# A nanobody against a DUF4174 domain-containing protein

The target is a DUF4174 domain-containing protein from Hyphomicrobiales: MFQKYKWEKRLLISYFHNDEFYPIIIEEINRYFMQKSQETEERQLKHIAITRDDFDKNLIPIVNKDTFGLYLVGLDGTLKRYSKDLKLLESLLSVIDSMPMRKMGIKK

The starting nanobody, numbered sequentially rather than by an antibody scheme: QLQLVESGGGLVQAGGSMRLSCAASGTIKYYIVGWHRQAPGKQRELVAKILLESTSYDDSVKGRFTISRDNTKNTVYLQMNSLKVEDTAVYYCAAKDYLESRPGYWGQGTQVTVSS

All structures and binding changes described here are computed predictions, not laboratory measurements.

## CDR3 and the target's Lys84–Asp85 loop

The first design changes the binder's Asp97 to Leu. This CDR3 aspartate forms a salt bridge with target Lys84 and lies close to the like charge of target Asp85. Given this edit, the model expects greatly improved binding, and the design becomes the baseline, the version on which further edits are made. Leu97 gives up the salt bridge and rests against Asp85. Replacing charge repulsion with packing probably outweighs the lost ion pair.

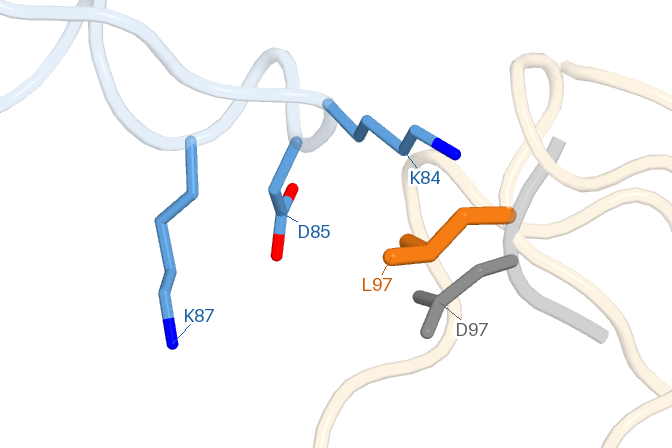
Asp97 to Leu beside target Lys84, Asp85 and Lys87, with the old side chain gray, the new one orange and target residues blue. These views use one predicted model apiece and draw its polar contacts as dashes; some don't hold up in repeat predictions, and the text doesn't count them.

## CDR2 and the helix around target Ile24

The next design combines Leu51 to Val, Ser54 to Phe and Leu97 to Tyr. In CDR2, Leu51 lies against target Phe21 and Ile25, and Ser54 against Phe21 and Ile24, while Leu97 meets target Asp85. Judged against the baseline, the predicted hold is far looser. The model cannot place this binder reliably, so no contacts explain the loss, and no single edit can be blamed.

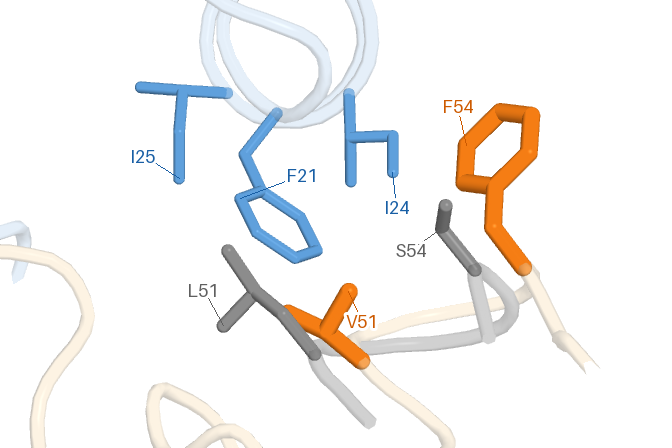
Leu51 to Val and Ser54 to Phe, with target Phe21, Ile24 and Ile25.

Leu52 to Gln alters a CDR2 residue that touches target Ile24 and Glu28. The binder is now predicted to bind much less readily. Gln52 keeps Ile24 but loses Glu28, and the hydrogen bond from binder Tyr30 to Glu28 also disappears. A polar amide seems a poor substitute for leucine's nonpolar surface against this helix.

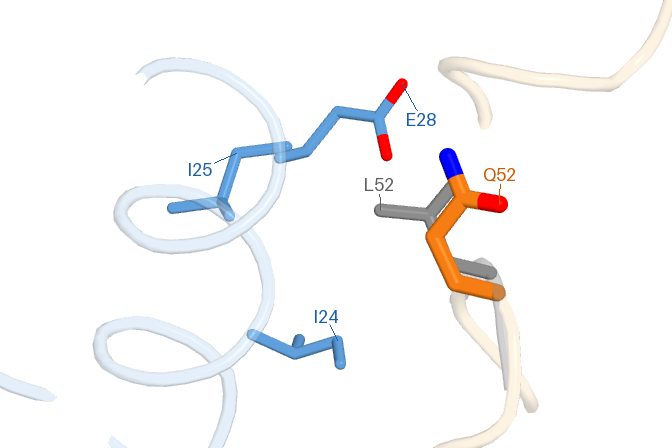
Leu52 to Gln, with target Ile24, Ile25 and Glu28.

Lys49 to Trp in CDR2 comes with Leu97 to Tyr and Leu99 to Asp in CDR3. Lys49 forms a salt bridge with target Glu20 and leans on Phe21. Leu97 touches target Asp85, and Leu99 sits among target Phe16, Phe68, Gly69 and Lys84. Given these edits, the model expects greatly diminished binding.

Trp49 contacts Phe21 and Ile24 but cannot form the salt bridge, Tyr97 meets Lys84 and Asp85, and Asp99 retains only Phe68. The binder's Lys29 and Tyr30 also trade target Glu28 for Glu90. Losing the Glu20 pairing and putting a carboxylate beside aromatic rings are both plausible costs.

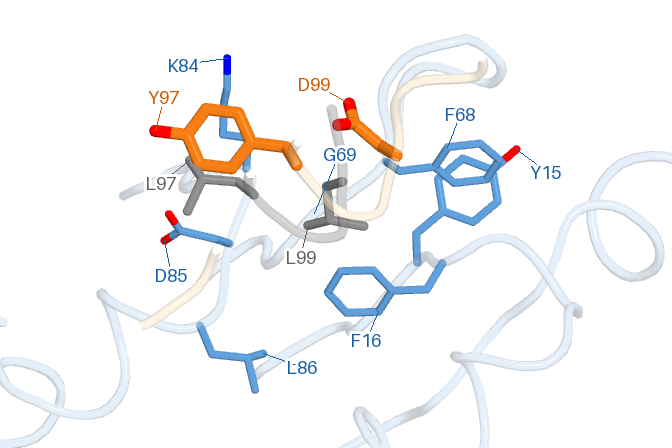
Leu99 to Asp and Leu97 to Tyr, with target residues including Phe16, Phe68, Lys84 and Asp85.

Glu53 to Asp shortens a CDR2 side chain that rests on target Ile24. Against the baseline, the modelled hold is neither firmer nor looser, and the edit is not kept. Asp53 only grazes Ile24, suggesting that this contact matters little. Binder Tyr30 again loses its hydrogen bond to target Glu28, so that loss alone is unlikely to explain the Gln52 result.

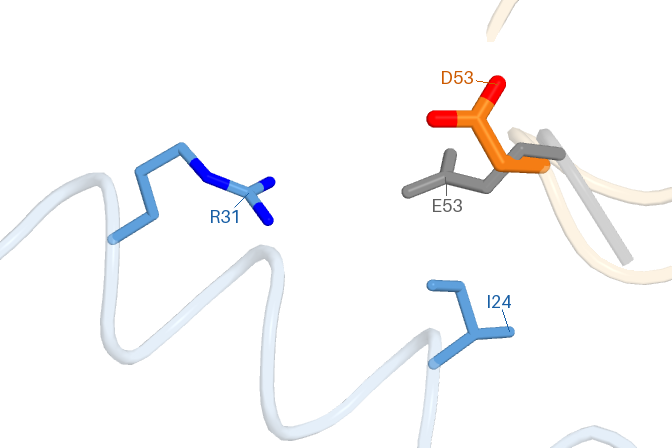
Glu53 to Asp, with target Ile24 and Arg31.

## CDR3 and the target's Phe16 and Phe68

Leu99 to Ser replaces the CDR3 leucine that contacts target Phe16, Phe68, Gly69 and Lys84. The binder is now predicted to bind more readily, and this design becomes the baseline.

Ser99 still touches Phe16, Phe68 and Lys84, and adds a hydrogen bond to the Lys84 backbone. Nearby, binder Leu97 reaches Lys84, and binder Tyr98 gains packing and a hydrogen bond with target Tyr22, although Lys29 in CDR1 loses its salt bridge to target Glu28. A small hydroxyl side chain may let the loop settle closer while anchoring it to the target's main chain.

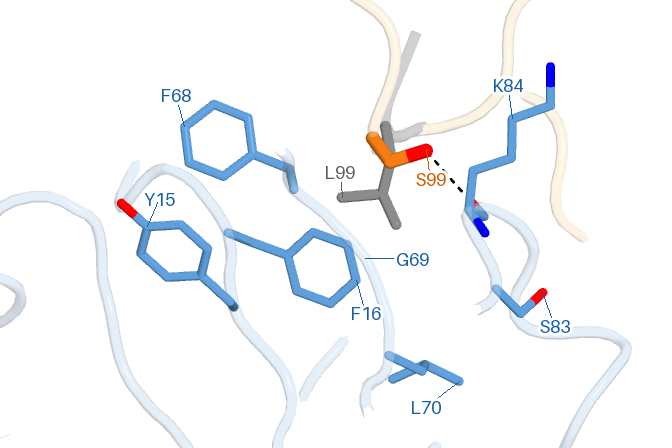
Leu99 to Ser, with target residues including Phe16, Phe68, Gly69 and Lys84.

The next design joins Lys29 to Glu, Glu53 to Gly and Tyr98 to Pro. Lys29 only brushes target Glu28 and Glu90, as Glu53 does Ile24. Tyr98 lies against target Phe16, Asp19, Phe21, Tyr22 and Ile25, with hydrogen bonds to Asp19 and the backbones of His17 and Tyr22. Given these edits, the model expects improved binding, and all three enter the baseline.

The contacts do not explain the gain. Pro98 keeps only Phe16 and Ile25, Gly53 hardly meets Ile24, Glu29 sits near the like charges of Glu28 and Glu90, and binder Ser99 loses Phe16. Proline may stiffen CDR3 in a useful shape, but the credit belongs to the group.

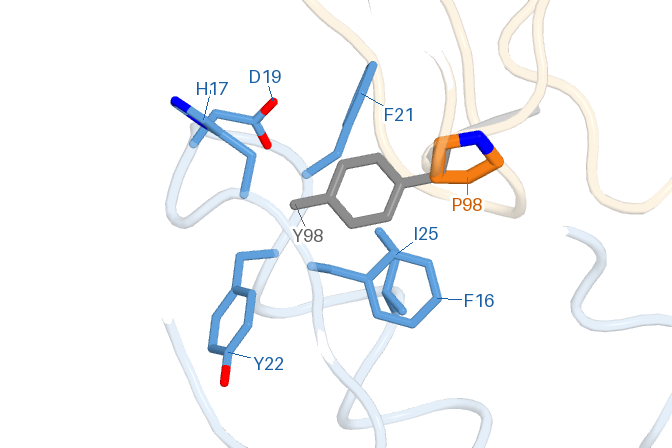
Tyr98 to Pro, with target residues including Phe16, Asp19, Phe21, Tyr22 and Ile25.

## Around target Glu20 and Phe21

Lys49 to Arg is combined with Ser56 to Val and Leu97 to Thr. Lys49 pairs with target Glu20 and touches Phe21, Ser56 in CDR2 skims both, and Leu97 rests on target Lys84 and Asp85. Judged against the baseline, the predicted hold is looser.

Arg49 preserves the lysine's contacts, Val56 packs against Glu20 and Phe21, and Thr97 keeps its neighbors while adding a hydrogen bond to the Lys84 backbone. Nothing here accounts for the decline, a reminder that added contacts need not improve a design.

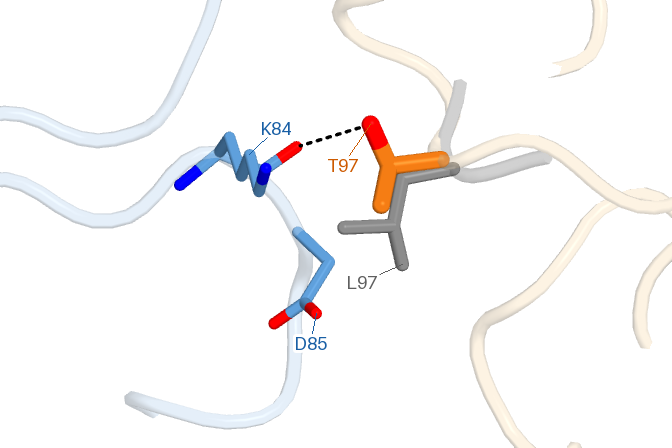
Leu97 to Thr, with target Lys84 and Asp85.

Another design carries Glu29 to Asp, Lys49 to Tyr and Leu52 to Ile. Glu29 lies near target Glu28 and Glu90, Lys49 engages target Glu20 and Phe21, and Leu52 covers target Ile24 and Glu28. This binder is expected to bind less readily.

Its pose shifts. Asp29 has no stable partner, Tyr49 hydrogen bonds to the Glu20 backbone and touches Phe21 and Ile24, and Ile52 meets Glu28 and target Leu86. The binder's Leu51 and Ser54 both leave Phe21. That lost packing and the missing salt bridge may each contribute.

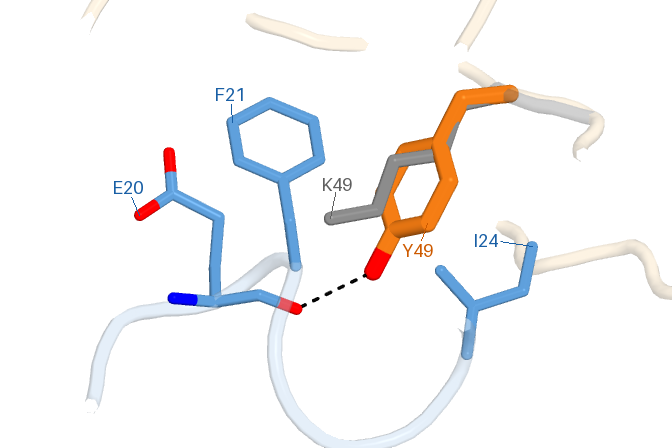
Lys49 to Tyr near target Glu20, Phe21 and Ile24, with the old binder laid onto the new pose.

Next come Ile32 to Tyr, Leu51 to Trp and Pro98 to Met, one in each CDR. On the target, Ile32 touches Phe21, Leu51 touches Phe21, Ile24 and Ile25, and Pro98 touches Phe16 and Ile25. Given these edits, the model expects sharply diminished binding. It finds no dependable pose. All three side chains grow, so crowding of this nonpolar patch is a reasonable guess.

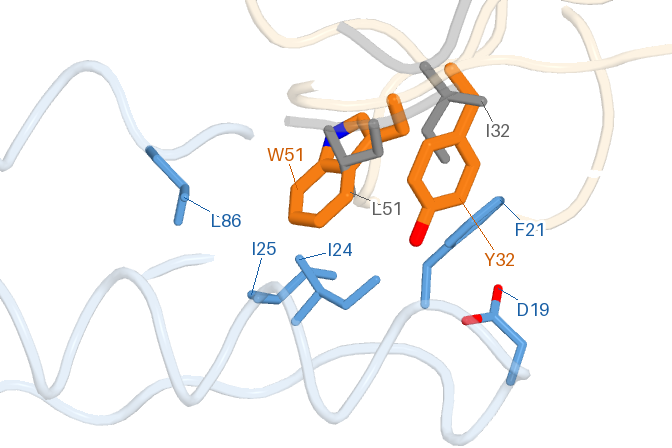
Leu51 to Trp and Ile32 to Tyr, with target residues including Phe21, Ile24 and Ile25.

## Across the three binding loops

Tyr31 to Leu is tried with Ser54 to Thr and Leu97 to Asn. Tyr31 in CDR1 has no consistent target contact in the baseline, Ser54 meets target Phe21 and Ile24, and Leu97 meets target Lys84 and Asp85. Against the baseline, the computed hold is looser. Leu31 also lacks a partner, and Thr54 and Asn97 keep the same neighbors, so contacts alone do not identify the cause.

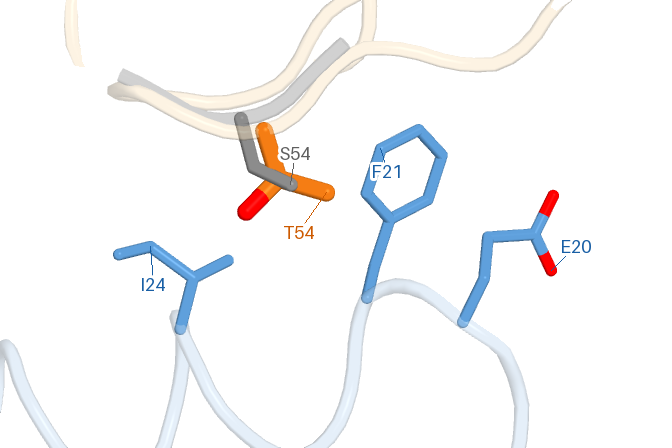
Ser54 to Thr, with target Glu20, Phe21 and Ile24.

Pro98 to Leu changes only the CDR3 residue lying against target Phe16 and Ile25. The binder is now predicted to bind less readily. Leu98 keeps both contacts and adds target Leu86. Binder Ser99 gains a backbone-to-backbone hydrogen bond with target Lys84, but binder Glu100 loses its salt bridge to that lysine. Proline's ring may therefore help by holding the loop in a shape that suits this pairing.

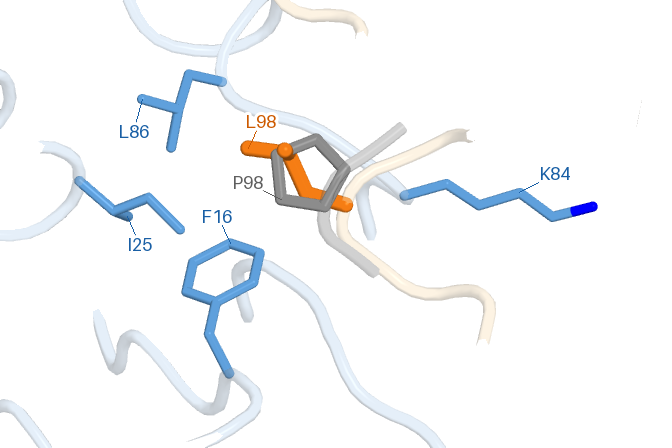
Pro98 to Leu, with target Phe16, Ile25, Lys84 and Leu86.

Tyr31 to Leu now appears alone, at a binder position with no lasting target contact. Given this edit, the model expects essentially unaltered binding, and the baseline keeps tyrosine. Leu31 does not engage the target steadily either, which probably explains the tolerance.

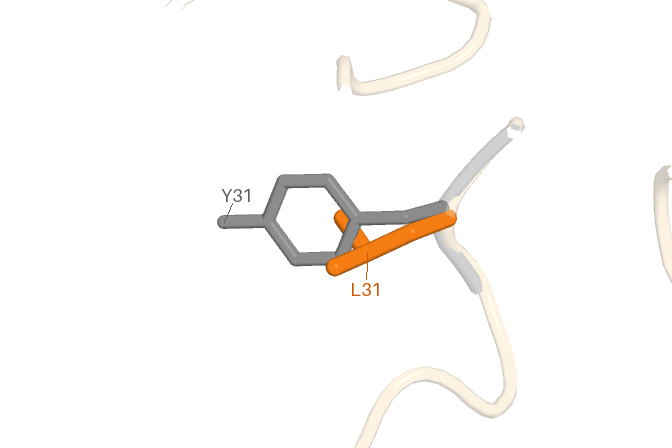
Tyr31 to Leu, with no target residue close enough to be drawn.

Ser54 to Thr is also made alone, where the serine meets target Phe21 and Ile24. Judged against the baseline, the predicted hold is about the same, and serine stays. Thr54 keeps both contacts, so there seems to be room for its methyl group.

Since Tyr31 to Leu and Ser54 to Thr are each neutral, Leu97 to Asn is the likeliest cause of the loss when all three are combined, though the edits could interact. This fits a preference for leucine's nonpolar packing at binder position 97.

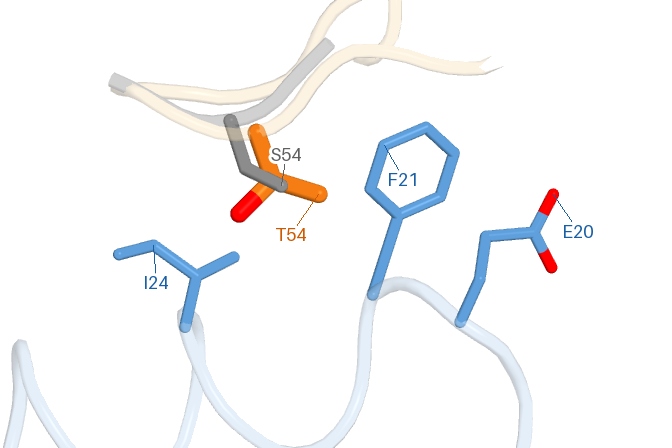
Ser54 to Thr beside target Glu20, Phe21 and Ile24.

Gly53 to Glu is combined with Lys96 to Pro and Leu97 to Asp. Gly53 just reaches target Ile24, Lys96 in CDR3 has no regular partner, and Leu97 lies on target Lys84 and Asp85. The binder is now expected to bind far less readily.

In a shifted pose, Glu53 makes a backbone hydrogen bond to target Glu28 and touches Arg31, Pro96 meets target Phe21, and Asp97 pairs with Lys84. Binder Lys49 loses its salt bridge to target Glu20, and binder Leu51 leaves Phe21. The result agrees with the earlier preference for Leu97 over aspartate, although a proline at 96 could also distort CDR3.

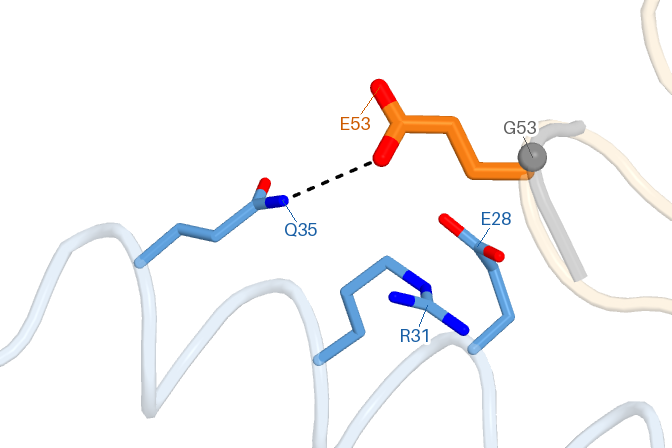
Gly53 to Glu near target Glu28, Arg31 and Gln35, with the old binder laid onto the new pose.

Ser56 to Asn alters a CDR2 residue in only glancing contact with target Glu20 and Phe21. Given this edit, the model expects much the same binding, and the baseline stands. Asn56 merely brushes Glu20, so this position probably lies too far toward the rim for a modest polar swap to matter.

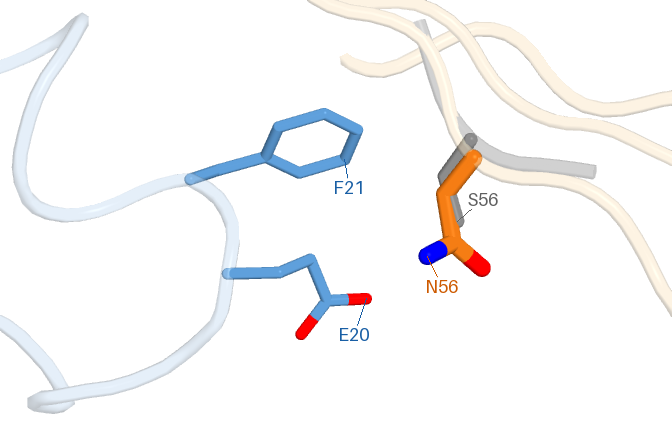
Ser56 to Asn, with target Glu20 and Phe21.

Ile32 to Phe comes with Thr55 to Leu and Ser99 to Trp. Ile32 rests on target Phe21, which Thr55 in CDR2 scarcely reaches. Ser99 contacts target Phe68 and Lys84 and hydrogen bonds to the Lys84 backbone. Judged against the baseline, the modelled hold is far looser. No trustworthy pose emerges. Tryptophan removes the serine hydroxyl and all three edits add bulk, so a poor fit is plausible, but its source is unresolved.

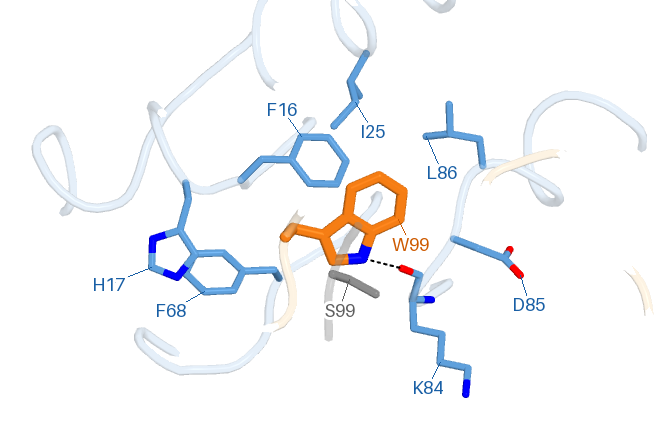
Ser99 to Trp, with target residues including Phe16, Phe68, Lys84 and Leu86.

## The interface as a whole

The best design overall carries Lys29 to Glu, Glu53 to Gly, Asp97 to Leu, Tyr98 to Pro and Leu99 to Ser. Its predicted binding is far better than that of the starting nanobody, and its interface is modelled with confidence.

Its sequence is: QLQLVESGGGLVQAGGSMRLSCAASGTIEYYIVGWHRQAPGKQRELVAKILLGSTSYDDSVKGRFTISRDNTKNTVYLQMNSLKVEDTAVYYCAAKLPSESRPGYWGQGTQVTVSS

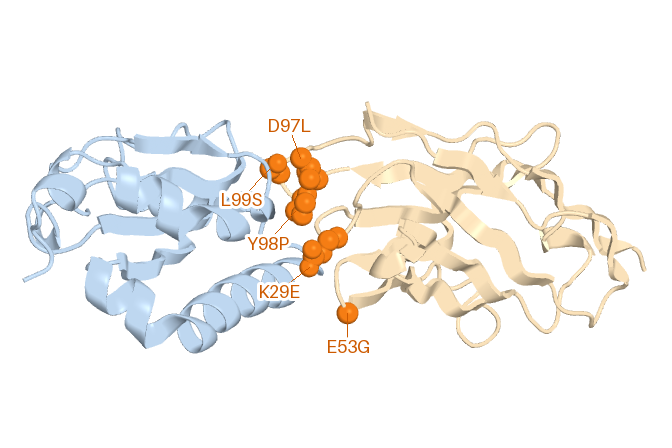
The whole final complex, with the target pale blue, the binder pale orange and side chains that differ from the start as orange spheres.

The predictions favor a binder that covers the target's Phe21, Ile24 and Ile25 with medium-sized aliphatic side chains, here Ile32, Leu51 and Leu52, beside a small serine or threonine at 54. Binder Tyr30 lies against target Glu28, Leu86 and Lys87. Salt bridges flank this packing, from binder Lys49 to target Glu20 and from binder Glu100 to target Lys84, though neither is tested in isolation.

In CDR3, single edits support leucine at 97 beside target Asp85, proline at 98 against target Phe16 and Ile25, and serine at 99 to hydrogen bond with the target's Lys84 backbone. Binder positions 31, 53 and 56 appear more forgiving.

The predictions most clearly disfavor aspartate at binder position 97 and glutamine at 52. On the less certain evidence of combined edits, they also argue against replacing Lys49, putting polar residues at 97 or an acid at 99, and crowding positions 32, 51, 54, 97 or 99 with aromatic rings.